# Mutations at the interface of a nanobody with a SinR family protein

The nanobody covered a surface of a SinR family protein from Bacteroidales where an exposed strand ran between neighbouring helices and loops. All structures were predicted, and all changes in binding were computed from them rather than measured.

Target sequence: MNSFLVTYKLDNSTESYDDISSRLKNYPNWAKLFARTWIIRTSHSSKRVRDELADAIEGKGQIVVINITDSAWATYRINDTMLDWMKKNV

Starting nanobody, numbered sequentially rather than by an antibody scheme: DVQLVESGGGLVQPGGSLRLSCAASGFTFSDYVMGWFRQAPGKEREFIGTISPGDGTTWYAVSEKGRFTISRDNSKNTLYLQMNSLRPEDTAVYYCARIVVVEGEFNTYYWGQGTLVTVSS

Structure prediction before any mutation:
Amino acid sequence: MNSFLVTYKLDNSTESYDDISSRLKNYPNWAKLFARTWIIRTSHSSKRVRDELADAIEGKGQIVVINITDSAWATYRINDTMLDWMKKNV
Amino acid sequence: DVQLVESGGGLVQPGGSLRLSCAASGFTFSDYVMGWFRQAPGKEREFIGTISPGDGTTWYAVSEKGRFTISRDNSKNTLYLQMNSLRPEDTAVYYCARIVVVEGEFNTYYWGQGTLVTVSS
């Protein structure tokens, strides 16, 4: 399985973020770091993740998906429970 | 106490079928998303799929396309995995899991003890 950083911005005039949030929570492992920034784990490719999330927002926004598997990372002022999750999943 | 106890594992020949069961207790089974994972020797635990409470909507890892079926019986507090067309690479310990959401911010799993499936001629 691979780990992905996902961030997005919906078109200003229209949409609740509920649909993309619900879709992200269907991945096997997920964490919401910030309002529009998540880490997920899945066997799906970055292109497939992009397509699945784009479908959830009906194409009305911008999405970036980056494979961060086995990448170096560091945090500042992230709570201990989220850090424990990241140690197990990133 | 939450308990997840898998059963139905064993030795099966390539091309064979097995049905795994997971008996759940200590929580309201019908309220939770449930899932199956497996872990082959020397490998990371691998996602197979999940099944929603209520309507039973399923979601599978792409690699298991069409061979595995997840079902649940809420009246019996039991989760099932039907495995068909088994291959030697399906040899693994199979785990039942309950999805746990922590503070709305991330998920973890409550794991069963696992049941061994060996696919060998």
């Amino acid at each position: 399985m691979n780990s992905f950083l996902v961030t997005y911005k919906l078109d200003n005039s229209t949409e609740s973020y509920d649909d993309i949030s619900s879709r992200l929570k269907n991945y096997p492992n997920w964490a919401k770091l910030f309002a529009r920034t998540w880490i997920i784990r899945t066997s799906h490719s970055s292109k497939r993740v992009r397509d699945e999330l784009a479908d959830a927002i009906e194409g009305k926004g911008q999405i970036v998906v980056i494979n961060i598997t086995d990448s170096a990372w560091a945090t500042y002022r992230i709570n201990d429970t989220m850090l424990d999750w990241m140690k197990k999943n990133v | 106490d939450v308990q997840l106890v898998e059963s139905g594992g064993g030795l099966v020949q390539p091309g064979g079928s097995l049905r795994l069961s997971c008996a759940a207790s200590g929580f309201t089974f019908s309220d939770y998303v449930m899932g199956w994972f497996r872990q082959a020797p020397g490998k990371e635990r691998e996602f197979i799929g999940t099944i929603s409470p209520g309507d039973g909507t399923t979601w599978y890892a792409v690699s298991e396309k069409g061979r595995f079926t997840i079902s649940r019986d809420n009246s019996k507090n039991t989760l099932y995995l039907q495995m068909n067309s088994l291959r030697p690479e399906d040899t693994a310990v199979y785990y039942c899991a309950r999805i746990v959401v922590v503070e709305g911010e991330f998920n973890t799993y409550y794991w069963g003890q696992g049941t061994l499936v060996t696919v060998s001629s």

The nanobody's CDR3 lay along target residues P28 to K32 and reached the helix bearing T81, M82 and W85. CDR2 and the framework met target residues including N26, P28, R41 and H44. Each mutant was compared with the working design, the best sequence up to that point.

## F106N and N107V

In CDR3, F106 rested against target A31, T81, M82 and W85, while N107 hydrogen-bonded to the target backbone at P28 and W30. The double mutant greatly underperformed in silico. It could not be placed reliably, plausibly because both a hydrophobic anchor and a hydrogen-bonding side chain were gone.

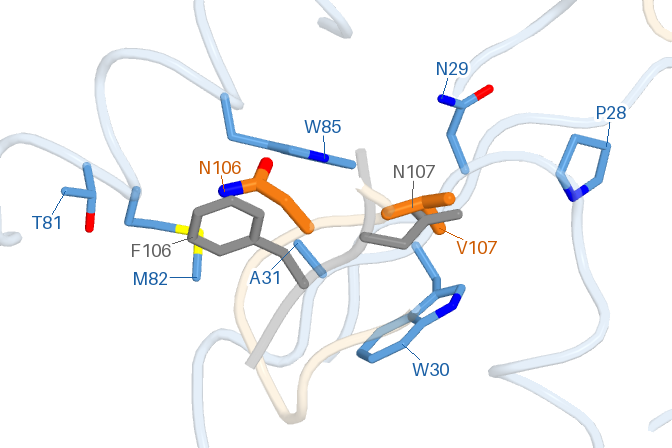
F106N and N107V overlaid on the earlier pose near target P28, W30 and W85, with old side chains gray, new ones orange and target residues blue. Each close-up shows one of several predicted models, with close polar atoms joined by dashes; some don't hold up in repeat predictions, and the text doesn't count them.

## G104D and N107S

G104 in CDR3 only grazed target W30, against which N107 packed. These mutations were expected to reduce affinity. The pose was uncertain, but serine may be too short to reproduce asparagine's hydrogen bonds.

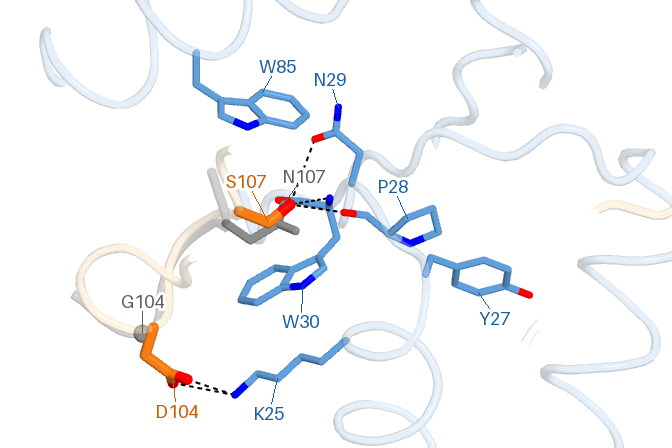
N107S and G104D near target P28, W30 and W85.

## E105L and Y109W

Within CDR3, E105 paired backbone to backbone with target K32, and Y109 touched target P28 and bonded to its backbone. This mutant outperformed the start by a wide margin in silico and became the working design. Those contacts persisted, and framework F37 now also met P28. The larger ring may have improved packing around the proline, although removing glutamate's charge could also have contributed.

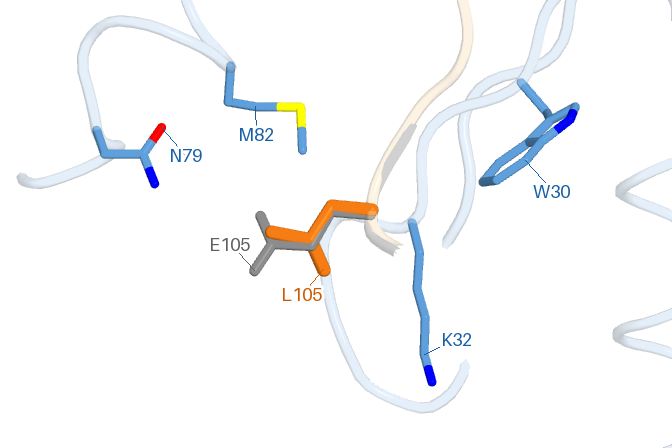
E105L near target W30, K32 and M82.

## T50L, N107W and W109H

T50 in CDR2 brushed target N26, while N107 and W109 both bonded to the backbone of target P28. Predicted affinity fell sharply. No dependable pose emerged, and tryptophan may have been too bulky for asparagine's place.

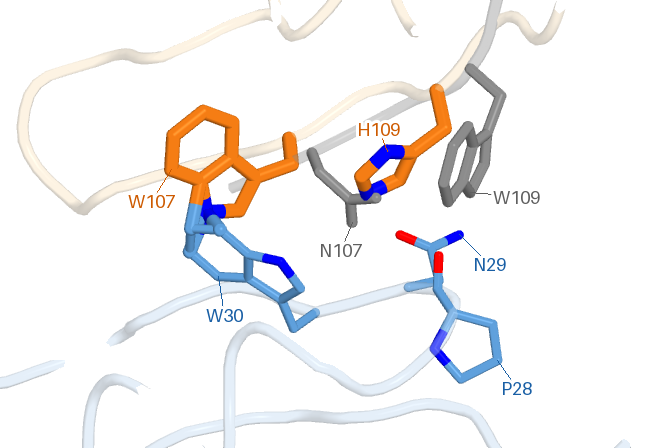
N107W and W109H near target P28, N29 and W30.

## P53G and W109Y

P53 in CDR2 had no lasting target contact, whereas W109 lay against target P28. The mutant underperformed in silico. Tyrosine kept tryptophan's contacts, but binder F37 lost P28, suggesting that the larger ring supported this packing. Glycine may also have loosened CDR2.

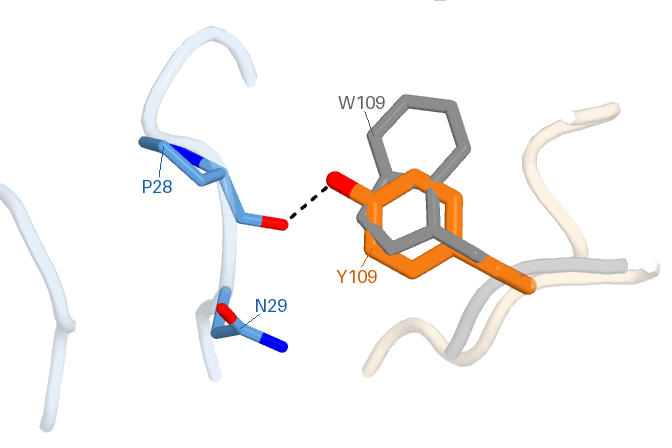
W109Y beside target P28 and N29.

## W59H, N107T and W109Y

W59 in CDR2 covered target R23 and N26, and N107 and W109 engaged target P28. Together, the mutations were expected to reduce affinity greatly. With no reliable pose, smaller rings and the missing amide remained only possible causes.

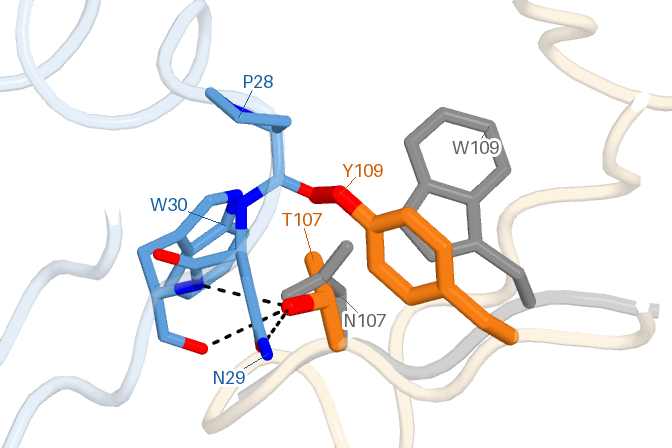
N107T and W109Y near target P28, N29 and W30.

## V101L and F106N

V101 in CDR3 leaned on target W30, and F106 sat between the target's strand and helix. The mutant fell far behind in silico. Its placement was unresolved, but polar asparagine probably suited the largely hydrophobic site poorly.

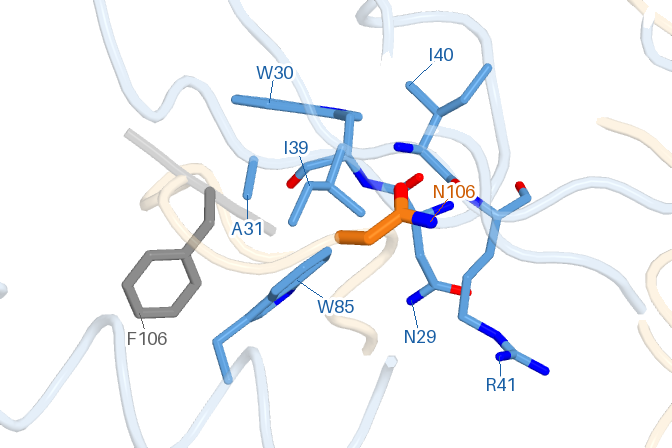
F106N overlaid on the earlier pose, with target W30, A31 and W85.

## G104N, L105R and N107H

G104 skimmed target W30, L105 paired with the backbone of target K32, and N107 bonded to target P28 and W30. A large loss of affinity was predicted. No trustworthy pose was found, though histidine may not have matched asparagine's hydrogen-bond geometry.

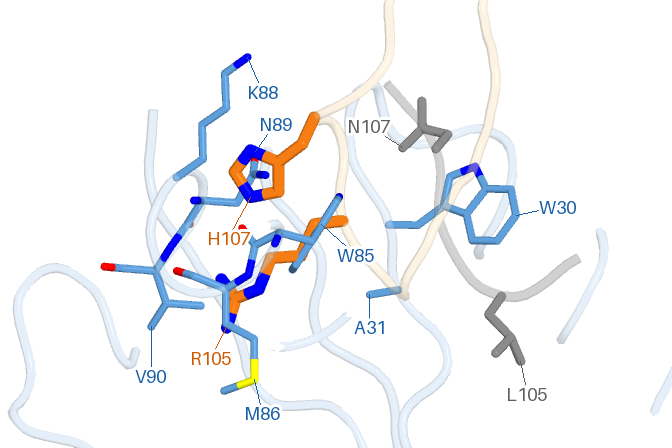
N107H and L105R overlaid on the earlier pose, with target W30, W85 and K88.

## W59K, L105W and N107S

The replaced residues had contacted target R23 and N26 (W59), K32 (L105), and P28, W30 and W85 (N107). This combination underperformed severely in silico. Its contacts could not be assigned, but losing both aromatic packing and the amide offered a plausible reason.

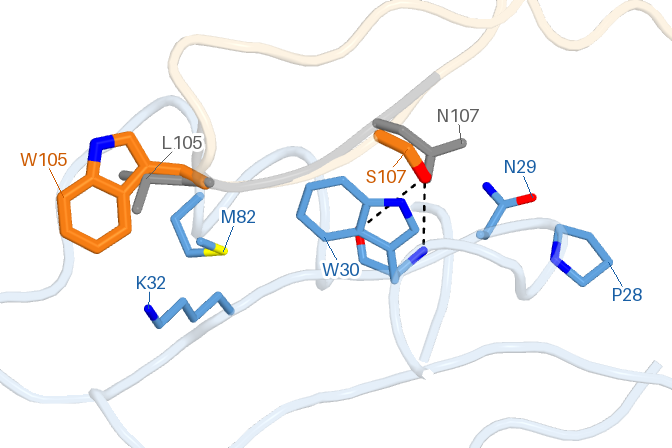
N107S and L105W near target P28, W30 and K32.

## W59S and F106S

W59 lay over target R23 and N26, and F106 over the patch around target M82. Two serines were expected to reduce affinity steeply. The model settled on no clear pose, consistent with the removal of much nonpolar surface.

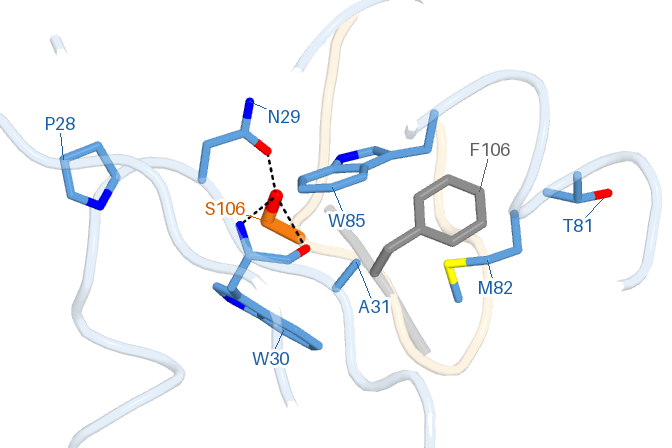
F106S near target A31, T81, M82 and W85.

## L105R and T108Y

L105 held target K32 through its backbone alone, and T108 in CDR3 made no persistent contact. The mutant outperformed the working design in silico and replaced it. Arginine added hydrogen bonds to the target backbone at K32 and L33 and touched M82, while tyrosine settled against target W85 and K88. Either or both could explain the gain.

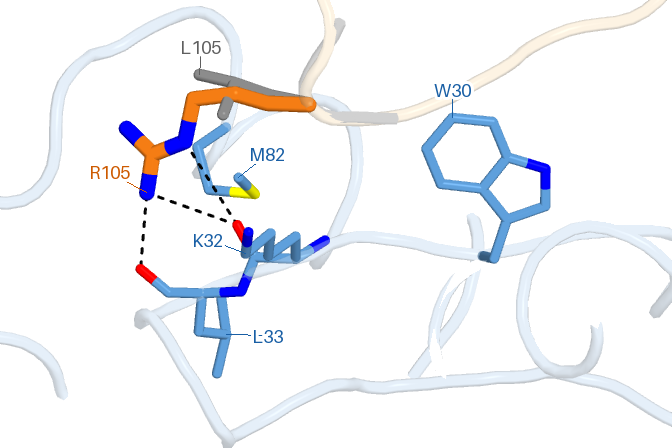
L105R beside target K32, L33 and M82.

## V101G, F106W and Y108L

V101 contacted target W30, F106 the patch around target M82, and Y108 target W85 and K88. Computed affinity dropped markedly. The pose was indeterminate; tryptophan may have crowded its site while glycine and leucine offered less packing.

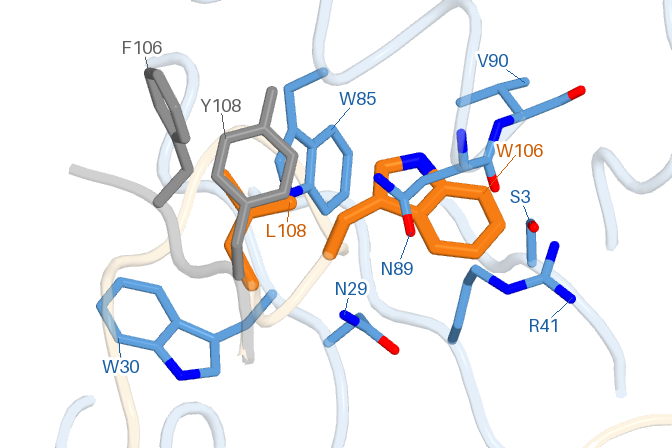
F106W and Y108L overlaid on the earlier pose, with target W30, W85 and N89.

## R105L and N107P

R105 bonded to the target backbone at K32 and L33, as N107 did at P28 and W30. In silico, the mutant underperformed heavily. No credible pose resulted. Proline lacks a backbone NH and neither new side chain donates hydrogen bonds, which probably disrupted pairing with the strand.

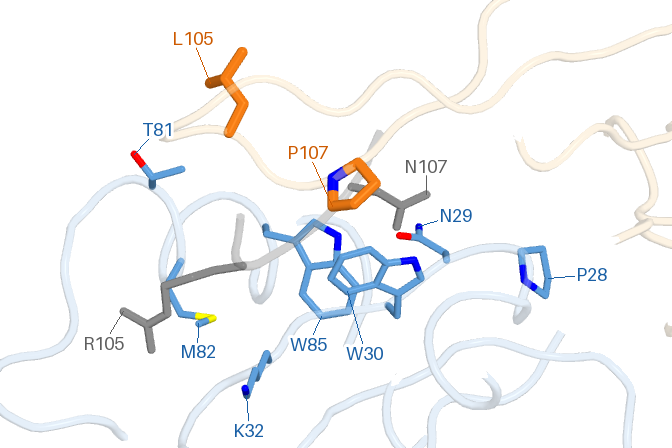
N107P and R105L near target P28, W30 and K32.

## I99Q, V102I and F106L

In CDR3, I99 scarcely reached target W30, V102 had no stable contact, and F106 met target A31, T81, M82 and W85. These mutations were expected to enhance affinity, and all were carried forward. Glutamine hydrogen-bonded to W30, isoleucine grazed T81, and leucine retained phenylalanine's partners. Binder R105 and W109 lost their packing against target M82 and P28, respectively. The new bond may have outweighed these losses, but no mutation was tested alone.

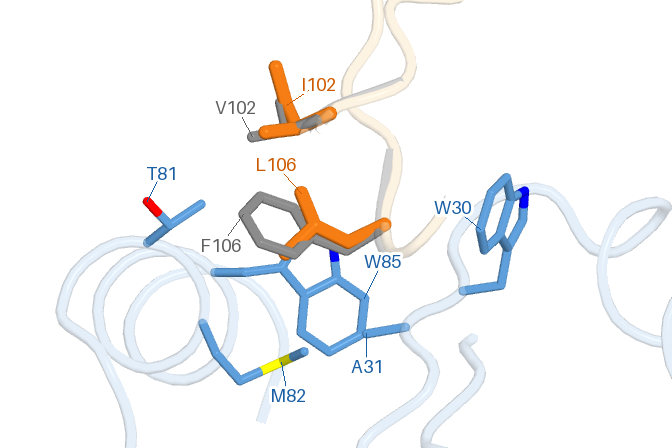
F106L and V102I near target A31, T81, M82 and W85.

## R105T and N107D

The side chains of R105 and N107 bonded to the target backbone at K32 and L33, and at P28 and W30, respectively. Predicted affinity was far lower. Threonine kept only the backbone pairing. Aspartate still engaged target W30 and W85 and touched N29, but lost the P28 bond, presumably because a carboxylate cannot donate to a carbonyl. Binder Q99 also lost its bond to W30, and Y108 its contact with target K88.

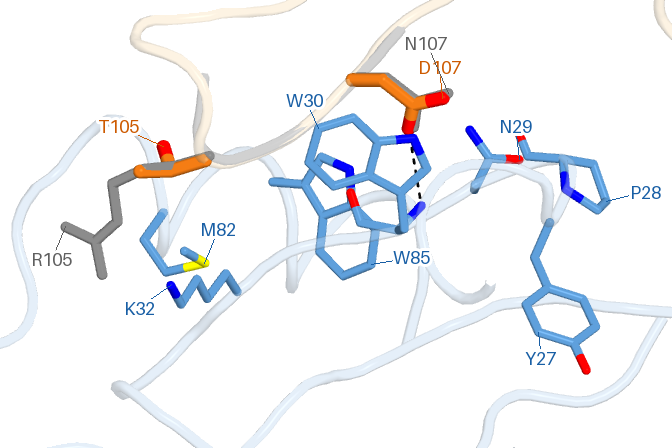
N107D and R105T near target P28, W30 and K32.

## R105N and L106I

R105 reached the backbone of target K32 and L33, while L106 occupied the adjacent hydrophobic patch. The mutant underperformed in silico. Isoleucine kept the same partners, but asparagine, probably too short, lacked arginine's side-chain bonds. Hydrogen bonds from binder W59 to target N26 and from binder V62 to target H44 also disappeared, although binder N107 gained contact with target N29.

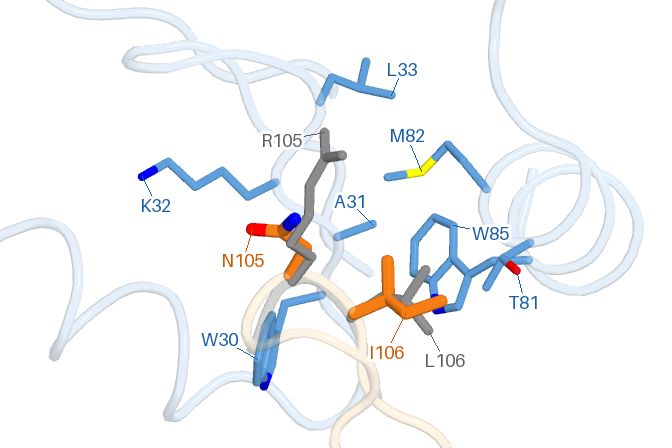
L106I and R105N near target K32, L33 and M82.

## V101A, R105G and L106F

V101 touched target W30, R105 bonded to target K32 and L33, and L106 lay against the patch around target M82. The mutations were expected to reduce affinity substantially. Alanine and phenylalanine retained their positions' partners, but glycine kept only the backbone pairing, and the pose shifted. CDR2 made new contacts with target N26 and E52, while binder F37 lost target P28, and W59 and V62 lost their hydrogen bonds. A more flexible CDR3 may have been responsible.

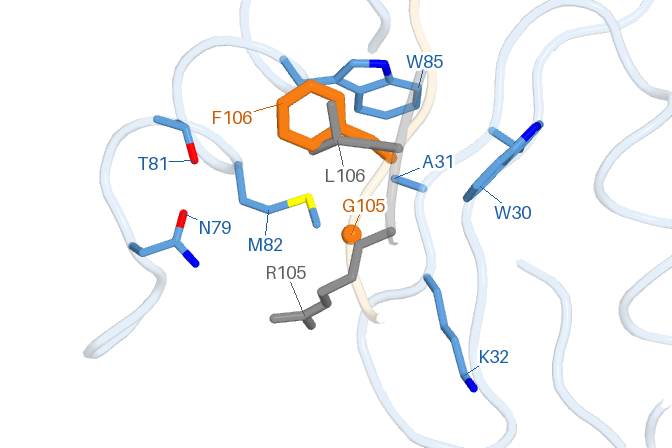
L106F and R105G near target K32, M82 and W85.

## The final design and the target's preferences

The best design carried I99Q, V102I, E105R, F106L, T108Y and Y109W. It far outperformed the start in silico, with a confidently predicted interface.

Final sequence: DVQLVESGGGLVQPGGSLRLSCAASGFTFSDYVMGWFRQAPGKEREFIGTISPGDGTTWYAVSEKGRFTISRDNSKNTLYLQMNSLRPEDTAVYYCARQVVIEGRLNYWYWGQGTLVTVSS

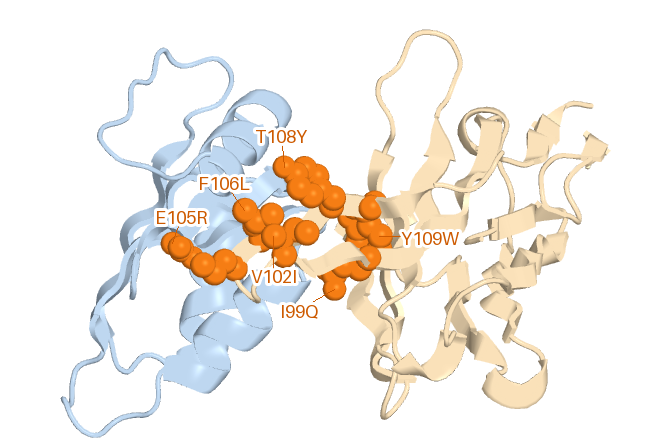
The final complex, with the target pale blue, the binder pale orange and mutated side chains as orange spheres.

The predictions favored a CDR3 that hydrogen-bonded to the target's exposed backbone and packed against the neighbouring helix. Asparagine at binder position 107 appeared central: every mutant replacing it underperformed, although each also carried other mutations. Position 106 suited leucine or phenylalanine, and position 105 the long hydrogen-bond donor arginine. The favored combination also placed glutamine at 99 and valine at 101 against target W30, tyrosine at 108 against target W85 and K88, and tryptophan at 109 beside target P28. Outside CDR3, it retained W59 against target R23 and N26, framework F37 and F47 against target P28, and the salt bridge from binder E44 to target R41.

The predictions disfavored combinations that replaced N107 or W59, put a small polar residue or tryptophan at 106, or shortened R105 or V101.